# Improving a nanobody against the flagellar protein FliS

The target is FliS, a flagellar protein from Symmachiella; the sequence shown may be one domain of it. FliS proteins are known as chaperones for flagellin, the building block of the bacterial flagellum.

Target sequence: MPAADQYLETQVLTAPPEQLHMLVVDGALRFARLGVQALGEANYELSHESFSRSREFVNELINGLKADGDEAMVVNLQAVFGFVYRALVDADGERDAQAATDAIKILEQHRQTWVELMEKISSERPATSTPTPHHALLDEQESPSRSWVS

The binder is a nanobody, a single antibody domain that usually meets its target through three loops: CDR1, CDR2 and CDR3.

Starting binder sequence: QVQLQQSGGGLVQAGGSLRLSCAASGRTLDILSSGWFRQAPGKEREFVGGINLVDDSTTYADSVRGRFTISRDDAKATVYLQMNSLKPEDTAVYYCATSNNLLIPTSSEDYDIWGQGTQVTVSS

Structure prediction before any mutation:
Amino acid sequence: MPAADQYLETQVLTAPPEQLHMLVVDGALRFARLGVQALGEANYELSHESFSRSREFVNELINGLKADGDEAMVVNLQAVFGFVYRALVDADGERDAQAATDAIKILEQHRQTWVELMEKISSERPATSTPTPHHALLDEQESPSRSWVS
Amino acid sequence: QVQLQQSGGGLVQAGGSLRLSCAASGRTLDILSSGWFRQAPGKEREFVGGINLVDDSTTYADSVRGRFTISRDDAKATVYLQMNSLKPEDTAVYYCATSNNLLIPTSSEDYDIWGQGTQVTVSS
Repeated sequence: MPAADQYLETQVLTAPPEQLHMLVVDGALRFARLGVQALGEANYELSHESFSRSREFVNELINGLKADGDEAMVVNLQAVFGFVYRALVDADGERDAQAATDAIKILEQHRQTWVELMEKISSERPATSTPTPHHALLDEQESPSRSWVS
Repeated sequence: QVQLQQSGGGLVQAGGSLRLSCAASGRTLDILSSGWFRQAPGKEREFVGGINLVDDSTTYADSVRGRFTISRDDAKATVYLQMNSLKPEDTAVYYCATSNNLLIPTSSEDYDIWGQGTQVTVSS
């Protein structure tokens, strides 16, 4: 049944878009790191499953690059996440811990860049972004019928 | 399919400590969050706390915050509930549960797989 699809849509509807992006990046990192750990323990079944799961999160990062930013940033991020995806394929198929470590480093750099960007945007919105006491601004944060991704 | 095996309960005096374990087996990489619930006799099941297995963030019910700690061991697919400074009102059957939700659900109907339950009894 399509329970997994409803599950993902519910999560998206209940979280801020910047928080959800960070969770997806952190998911990719978590399972890539587990894959490397499993390789070091010669647990190849866990390593394969972990790298596969990490690639699923990276694919969600790629799918989330709809027209949310300018076109140059989208193209650059597609290339970055595409590289990460291929590195995780090599880590899995060739049992190549260095390929996974490279992917992890790139994801960590992206994570830090995203944190710094979100902090900059937040600091540039102080007075003019302060909501008024009534509900006019809350209409933009509509209840769960709107998703940040779609 | 995921199966959850609980352990670690028992009888303890007030002020004491216990650690509950919840070991998952099967397709455990589909699990994205885990929660602990408890049910005392004659009461409804209540959320105790949970952990996001993606970023390790935790949340706790007010009644246990500061006394209970949730942690996990990734390689063993096991989640722990460390219960300190136990009180008689903590006496209950404790349940662990898991979800594919990227956020920690606090409602029991949002959890898919449940452990068998572990009795914790705190005497005065």

Residues are numbered sequentially along each chain, so the numbers do not follow an antibody numbering scheme. The structures and binding effects described here are all computed estimates, and only experiments could confirm them.

## The target surface

The site lies on helices of FliS. Much of it is greasy: L20, M22, L23, V24, F31, L34, L46 and F57 offer hydrophobic side chains. Charged residues are set among them, with D26 and E49 negative and R30 and R53 positive. G27 and S50 complete the site. A binder therefore has two tasks here: to cover the greasy patches with side chains of suitable size, and to place its own charges near opposite ones.

The starting binder has no dependable modelled placement on this surface, so its contacts cannot be read. It serves as the first parent sequence, and each candidate is compared with the parent sequence of its moment.

## CDR2 and the tip of CDR3

The first candidate carries the edit N52H, in CDR2 of the binder. Predicted affinity is lower, and the parent sequence stays as it is. Histidine is larger than asparagine and has an aromatic ring, but neither version has a placement reliable enough to show what residue 52 touches. The contacts offer no explanation.

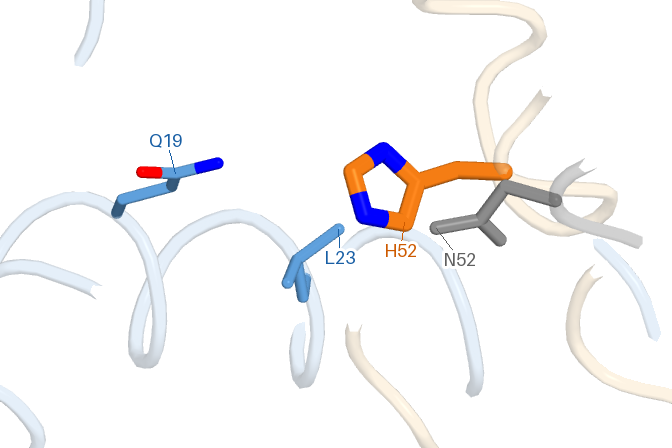
Close-up of the edit N52H, with the old side chain in gray, the new one in orange and target residues Q19 and L23 in blue. Here and below, any dashes link polar atoms that lie close in one sampled model; the text goes by what most predictions agree on, which may be fewer bonds.

The next candidate combines N52Y in CDR2 with N100Q in CDR3. Predicted binding is reduced, and the parent sequence is kept. Tyrosine brings a large aromatic ring to position 52, while glutamine only lengthens the side chain at position 100. Again no trustworthy contacts exist before or after, and the pair cannot be separated, so neither edit can be singled out.

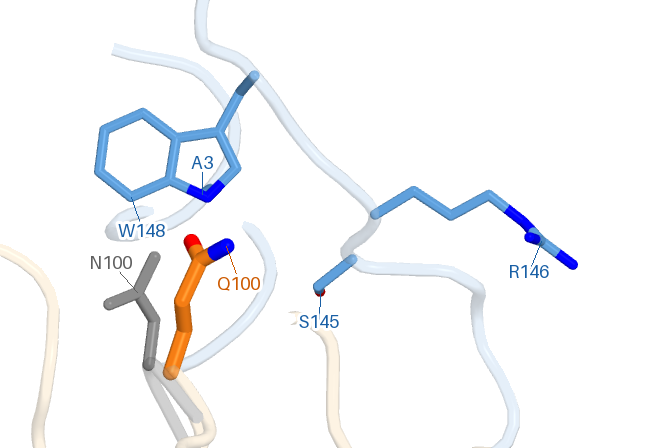
Close-up of the edit N100Q, with the old binder laid onto the new pose and target residues A3, S145, R146 and W148 drawn.

The next candidate carries L53W, also in CDR2. Predicted affinity is far higher, and this candidate becomes the parent sequence. A dependable placement now appears, in which the backbone of W53 hydrogen-bonds to the target's R30. Since that bond comes from the backbone, it is not a direct effect of the new ring. The broad aromatic side chain may help the loop settle, though this is an inference: the old contacts of L53 are unknown.

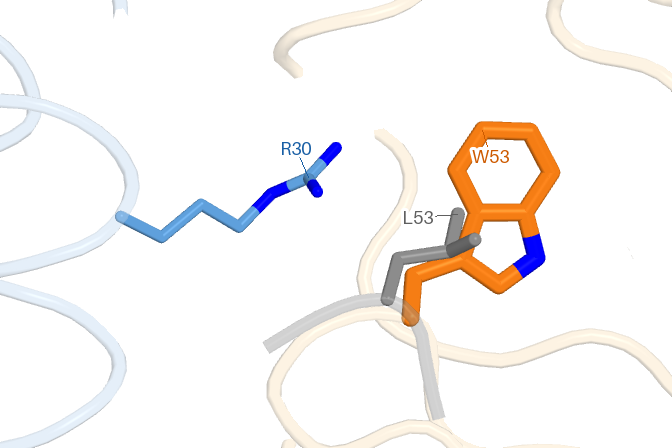
Close-up of the edit L53W beside target residue R30.

## The leucine pair in CDR3

With a readable interface, CDR3 shows two neighbouring leucines, L102 and L103, facing the target's greasy surface. The next candidate carries L102V. Predicted affinity falls sharply, and the parent sequence is unchanged. L102 had rested against the target's L23, V24 and F57; with V102, the model no longer gives a dependable placement. Valine is just as greasy but smaller, so it probably covers less of this hydrophobic patch.

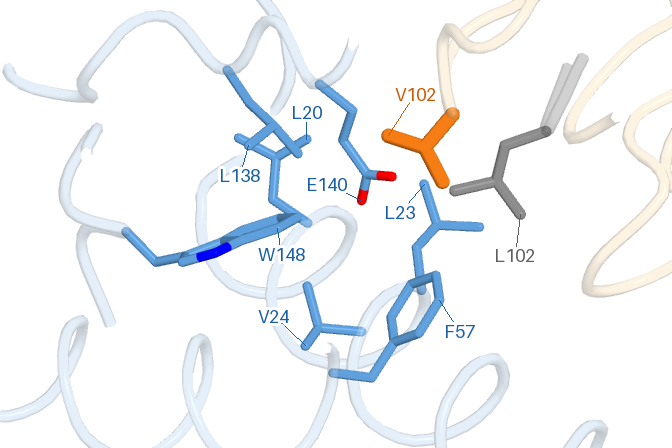
Close-up of the edit L102V among target residues L20, L23, V24, F57, L138, E140 and W148.

The next candidate turns to the neighbouring residue with L103Y. The modelled interface deteriorates greatly, and the edit is not carried forward. L103 had made only a light contact with the target's L23, and no reliable contact can be read for Y103. Tyrosine is bulkier and carries a polar hydroxyl, which may suit these greasy surroundings poorly.

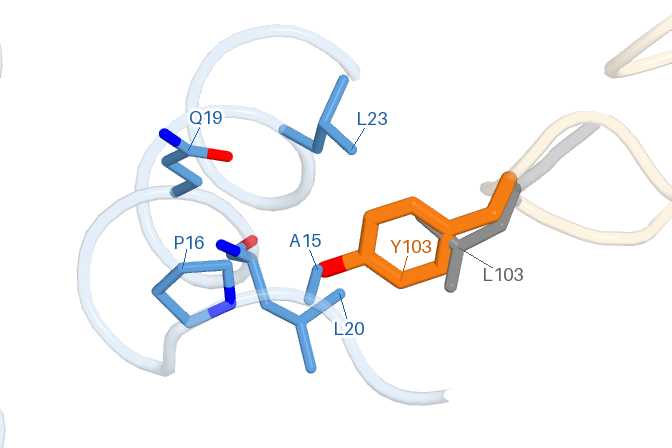
Close-up of the edit L103Y, with the variant laid onto the earlier design's pose and target residues A15, P16, Q19, L20 and L23 drawn.

The next candidate joins D55Y in CDR2 to L102A in CDR3. Predicted binding is greatly reduced, and the parent sequence remains. Before the edits, D55 lay against the target's L23, while L102 covered L23, V24 and F57. Afterwards neither residue has a trustworthy placement. Alanine leaves much less greasy surface at position 102, which may contribute, but D55Y changes both charge and bulk at the same time. The shares of the two edits cannot be told apart.

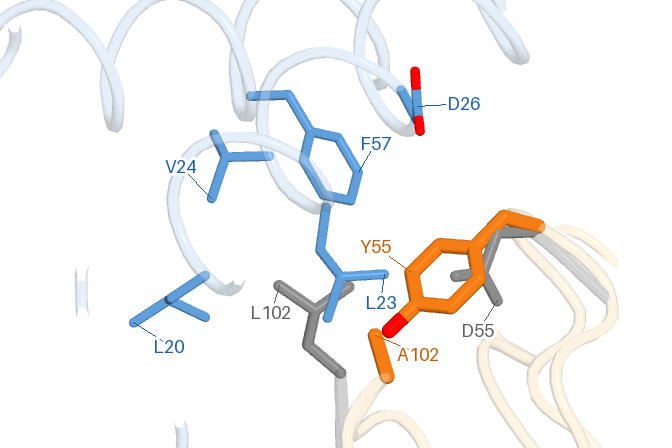
Close-up of the edits D55Y + L102A, with the variant laid onto the earlier design's pose and target residues L20, L23, V24, D26 and F57 drawn.

## CDR1, with a return to CDR3

CDR1 reaches another part of the site, around F31, L46, E49 and R53 of the target. The next candidate carries R27D + L29S in this loop. Predicted affinity is far lower, and the parent sequence stands. R27 had formed a salt bridge with the target's E49. L29 had rested against F31, L46 and E49, while its backbone hydrogen-bonded to R53. None of this can be traced dependably in the candidate. Aspartate would put a negative charge where the partner is also negative, and serine gives up greasy surface; either could plausibly hurt, and the pair does not show which matters more.

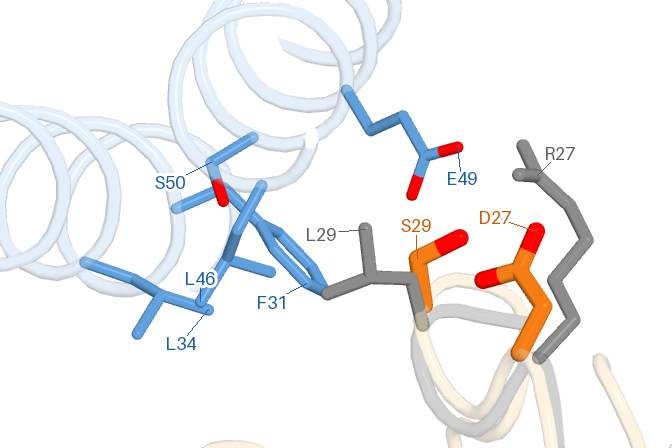
Close-up of the edits R27D + L29S, with the variant laid onto the earlier design's pose and target residues F31, L34, L46, E49 and S50 drawn.

The next candidate returns to the CDR3 leucines with L102Y + L103I. Predicted binding is much reduced, and the parent sequence does not change. The contacts of L102 with L23, V24 and F57, and the slight touch of L103 on L23, give way to a model without a reliable placement. Tyrosine is larger and more polar than leucine, whereas isoleucine is equally greasy but differently branched. A poor fit at either position is possible, and the two effects remain tangled.

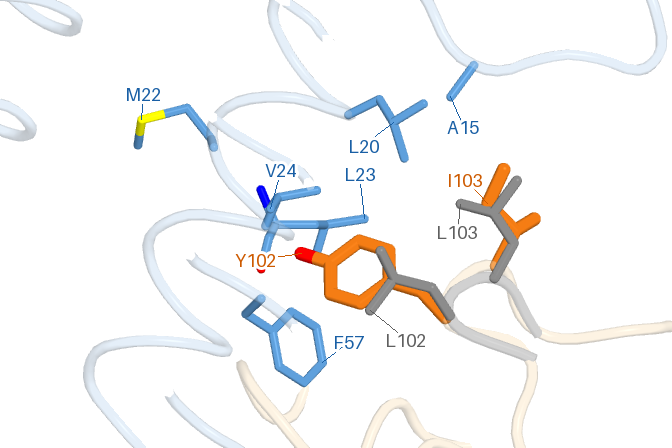
Close-up of the edits L102Y + L103I, with the variant laid onto the earlier design's pose and target residues A15, L20, M22, L23, V24 and F57 drawn.

The next candidate carries L29F in CDR1. Predicted affinity is essentially unchanged, and the parent sequence is retained. F29 still rests against the target's F31, L46 and E49, and now also meets S50 and R53, but the backbone hydrogen bond to R53 is gone and the whole placement shifts. The wider contact of the larger ring may roughly offset the lost bond.

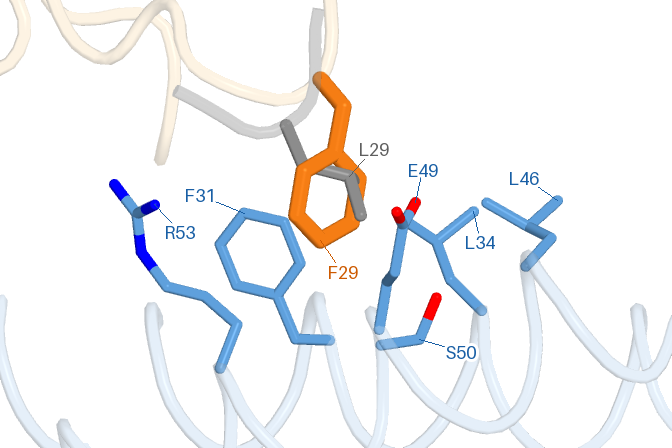
Close-up of the edit L29F among target residues F31, L34, L46, E49, S50 and R53.

The next candidate carries L32K, also in CDR1. Predicted affinity drops by a large margin, and the edit is left behind. L32 had covered the target's F31 and F57, two aromatic residues; K32 has no dependable placement. A charged lysine is probably costly to bury against such a greasy surface.

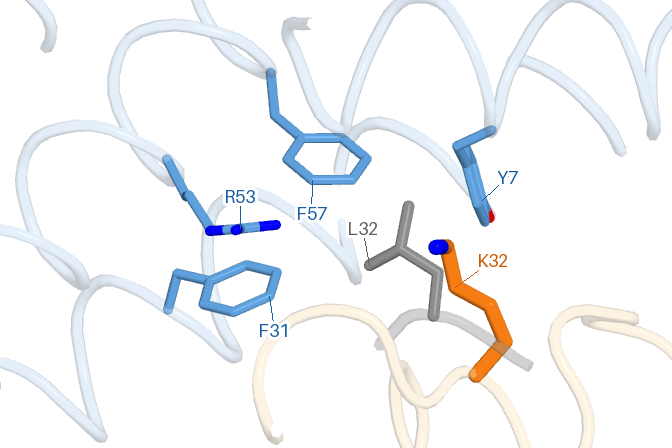
Close-up of the edit L32K near target residues Y7, F31, R53 and F57.

## CDR3 and CDR2 over the L23 region

The next candidate carries L103F in CDR3. Predicted binding is reduced, and the parent sequence is kept. On contacts alone this is surprising: L103 had only brushed the target's L23, whereas F103 rests firmly against A15, L20 and L23. The placement shifts as well, but the listed contacts do not explain the loss. More contact at one residue need not mean a better interface overall.

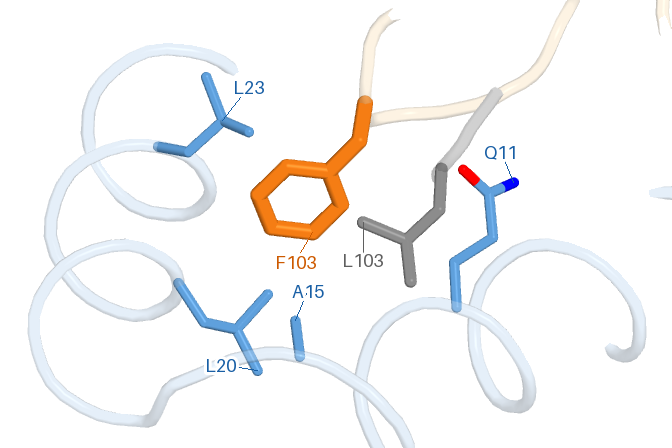
Close-up of the edit L103F near target residues Q11, A15, L20 and L23.

The next candidate carries N52H, the same edit as the first, but now in a binder that has W53. Predicted affinity is higher, and this candidate becomes the parent sequence. N52 had lightly touched the target's L23, while H52 lies well against it, perhaps because the larger ring offers more surface. Other changes come with the shifted placement: D55 moves close to the target's D26, a pairing of like charges, and L29 loses its contact with E49.

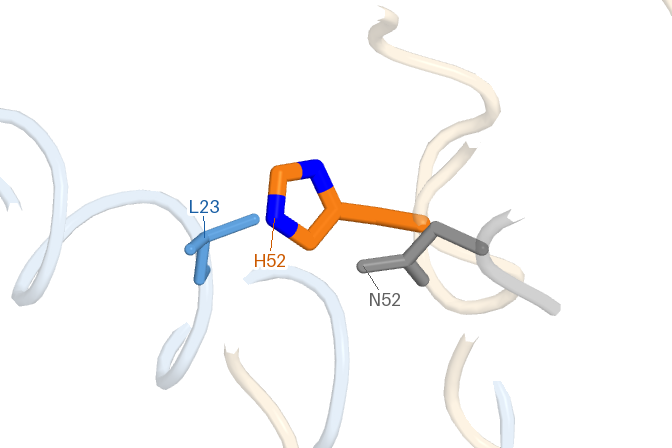
Close-up of the edit N52H beside target residue L23.

The next candidate carries L102R in CDR3. The modelled interface deteriorates severely, and the parent sequence holds. L102 again covers L23, V24 and F57 in the parent, and R102 has no reliable placement. Arginine is long and charged, a likely mismatch for a hydrophobic patch.

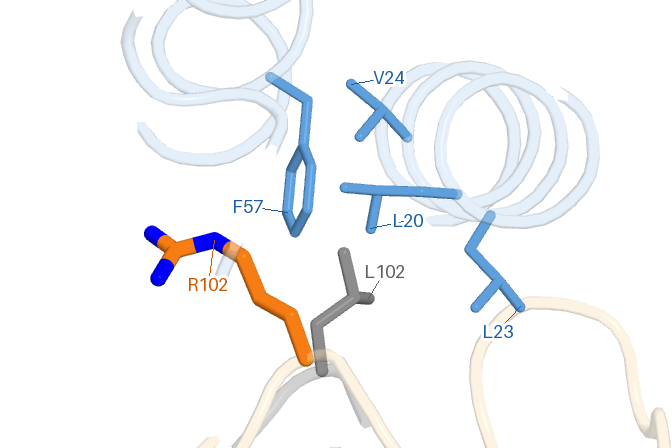
Close-up of the edit L102R, with the variant laid onto the earlier design's pose and target residues L20, L23, V24 and F57 drawn.

The next candidate combines H52S + W53L in CDR2. Predicted affinity is far lower, and neither edit is carried forward. S52 only grazes the target's L23, where H52 had rested against it. W53 had touched R30 lightly, and L53 instead makes a backbone hydrogen bond to R30, so that bond alone does not secure a good prediction. The placement shifts: V54 loses R30 and L102 loses V24, although L29 regains E49 and D55 regains L23. The smaller side chains may support the loop less well, but the edits cannot be weighed separately.

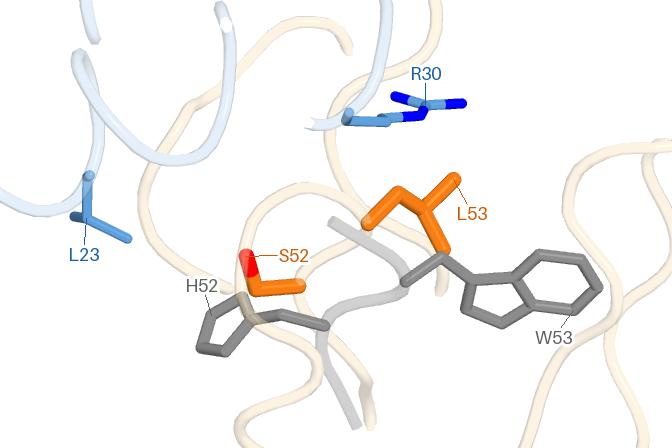
Close-up of the edits H52S + W53L near target residues L23 and R30.

The next candidate joins D55N in CDR2 to N100E in CDR3. The modelled interface improves greatly, and this candidate becomes the parent sequence. D55 had sat close to the target's D26, negative beside negative; N55 stays against D26 and now hydrogen-bonds to it. Removing the like charge is a plausible source of the gain. Residue 100 has no steady contact with the target before or after, so the contacts do not show what N100E adds, and its share remains open.

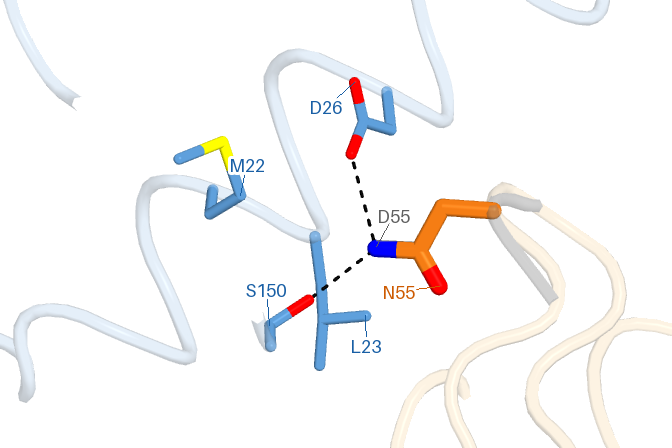
Close-up of the edit D55N near target residues M22, L23, D26 and S150.

This last candidate is the overall best. It carries N52H + L53W + D55N + N100E relative to the start, and its predicted affinity is far higher.

Final binder sequence: QVQLQQSGGGLVQAGGSLRLSCAASGRTLDILSSGWFRQAPGKEREFVGGIHWVNDSTTYADSVRGRFTISRDDAKATVYLQMNSLKPEDTAVYYCATSENLLIPTSSEDYDIWGQGTQVTVSS

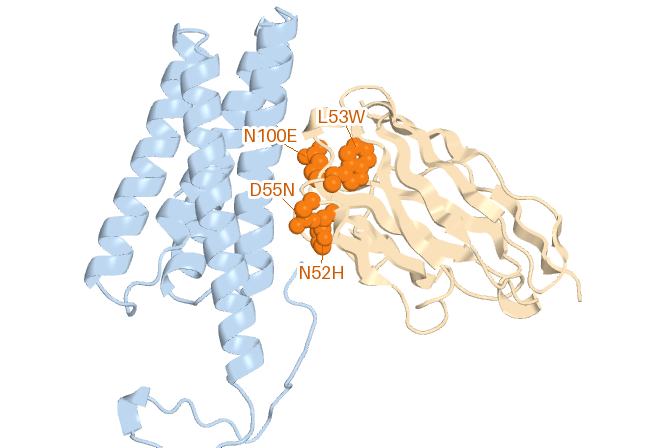
The whole final complex, with the target in pale blue, the binder in pale orange and the side chains that differ from the start as orange spheres.

## What this target wants from a binder

The predictions favor a greasy core built from CDR1 and CDR3. Position 102 most clearly wants leucine, to cover the target's L23, V24 and F57: valine and arginine each fare far worse alone, and alanine and tyrosine fail in combinations. Position 103 also favors leucine, which meets L20 in the final model; phenylalanine is worse and tyrosine far worse, while isoleucine is untested alone. At position 32, leucine suits F31 and F57, and a lysine is best avoided. Position 29 accepts leucine or phenylalanine about equally, and serine is doubtful because it was tried only alongside R27D.

In CDR2, tryptophan at 53 is favored over leucine. Histidine at 52 is favored once W53 is present, but not in the starting sequence, so an edit's value depends on its background. V54 adds greasy contact with L23 and the neighbouring D26, G27 and R30. At 55, a neutral, polar asparagine seems better suited to D26 than an aspartate, though that gain arrived together with N100E.

Charge needs matching as well. In the final model, the binder's D30 pairs with the target's R53 and its D74 with R30, while the binder's R72 sits near R30 as a remaining clash of like charges. The predictions favor negative or neutral polar groups near those arginines, no negative charge beside D26, and no charged side chains over the greasy patch.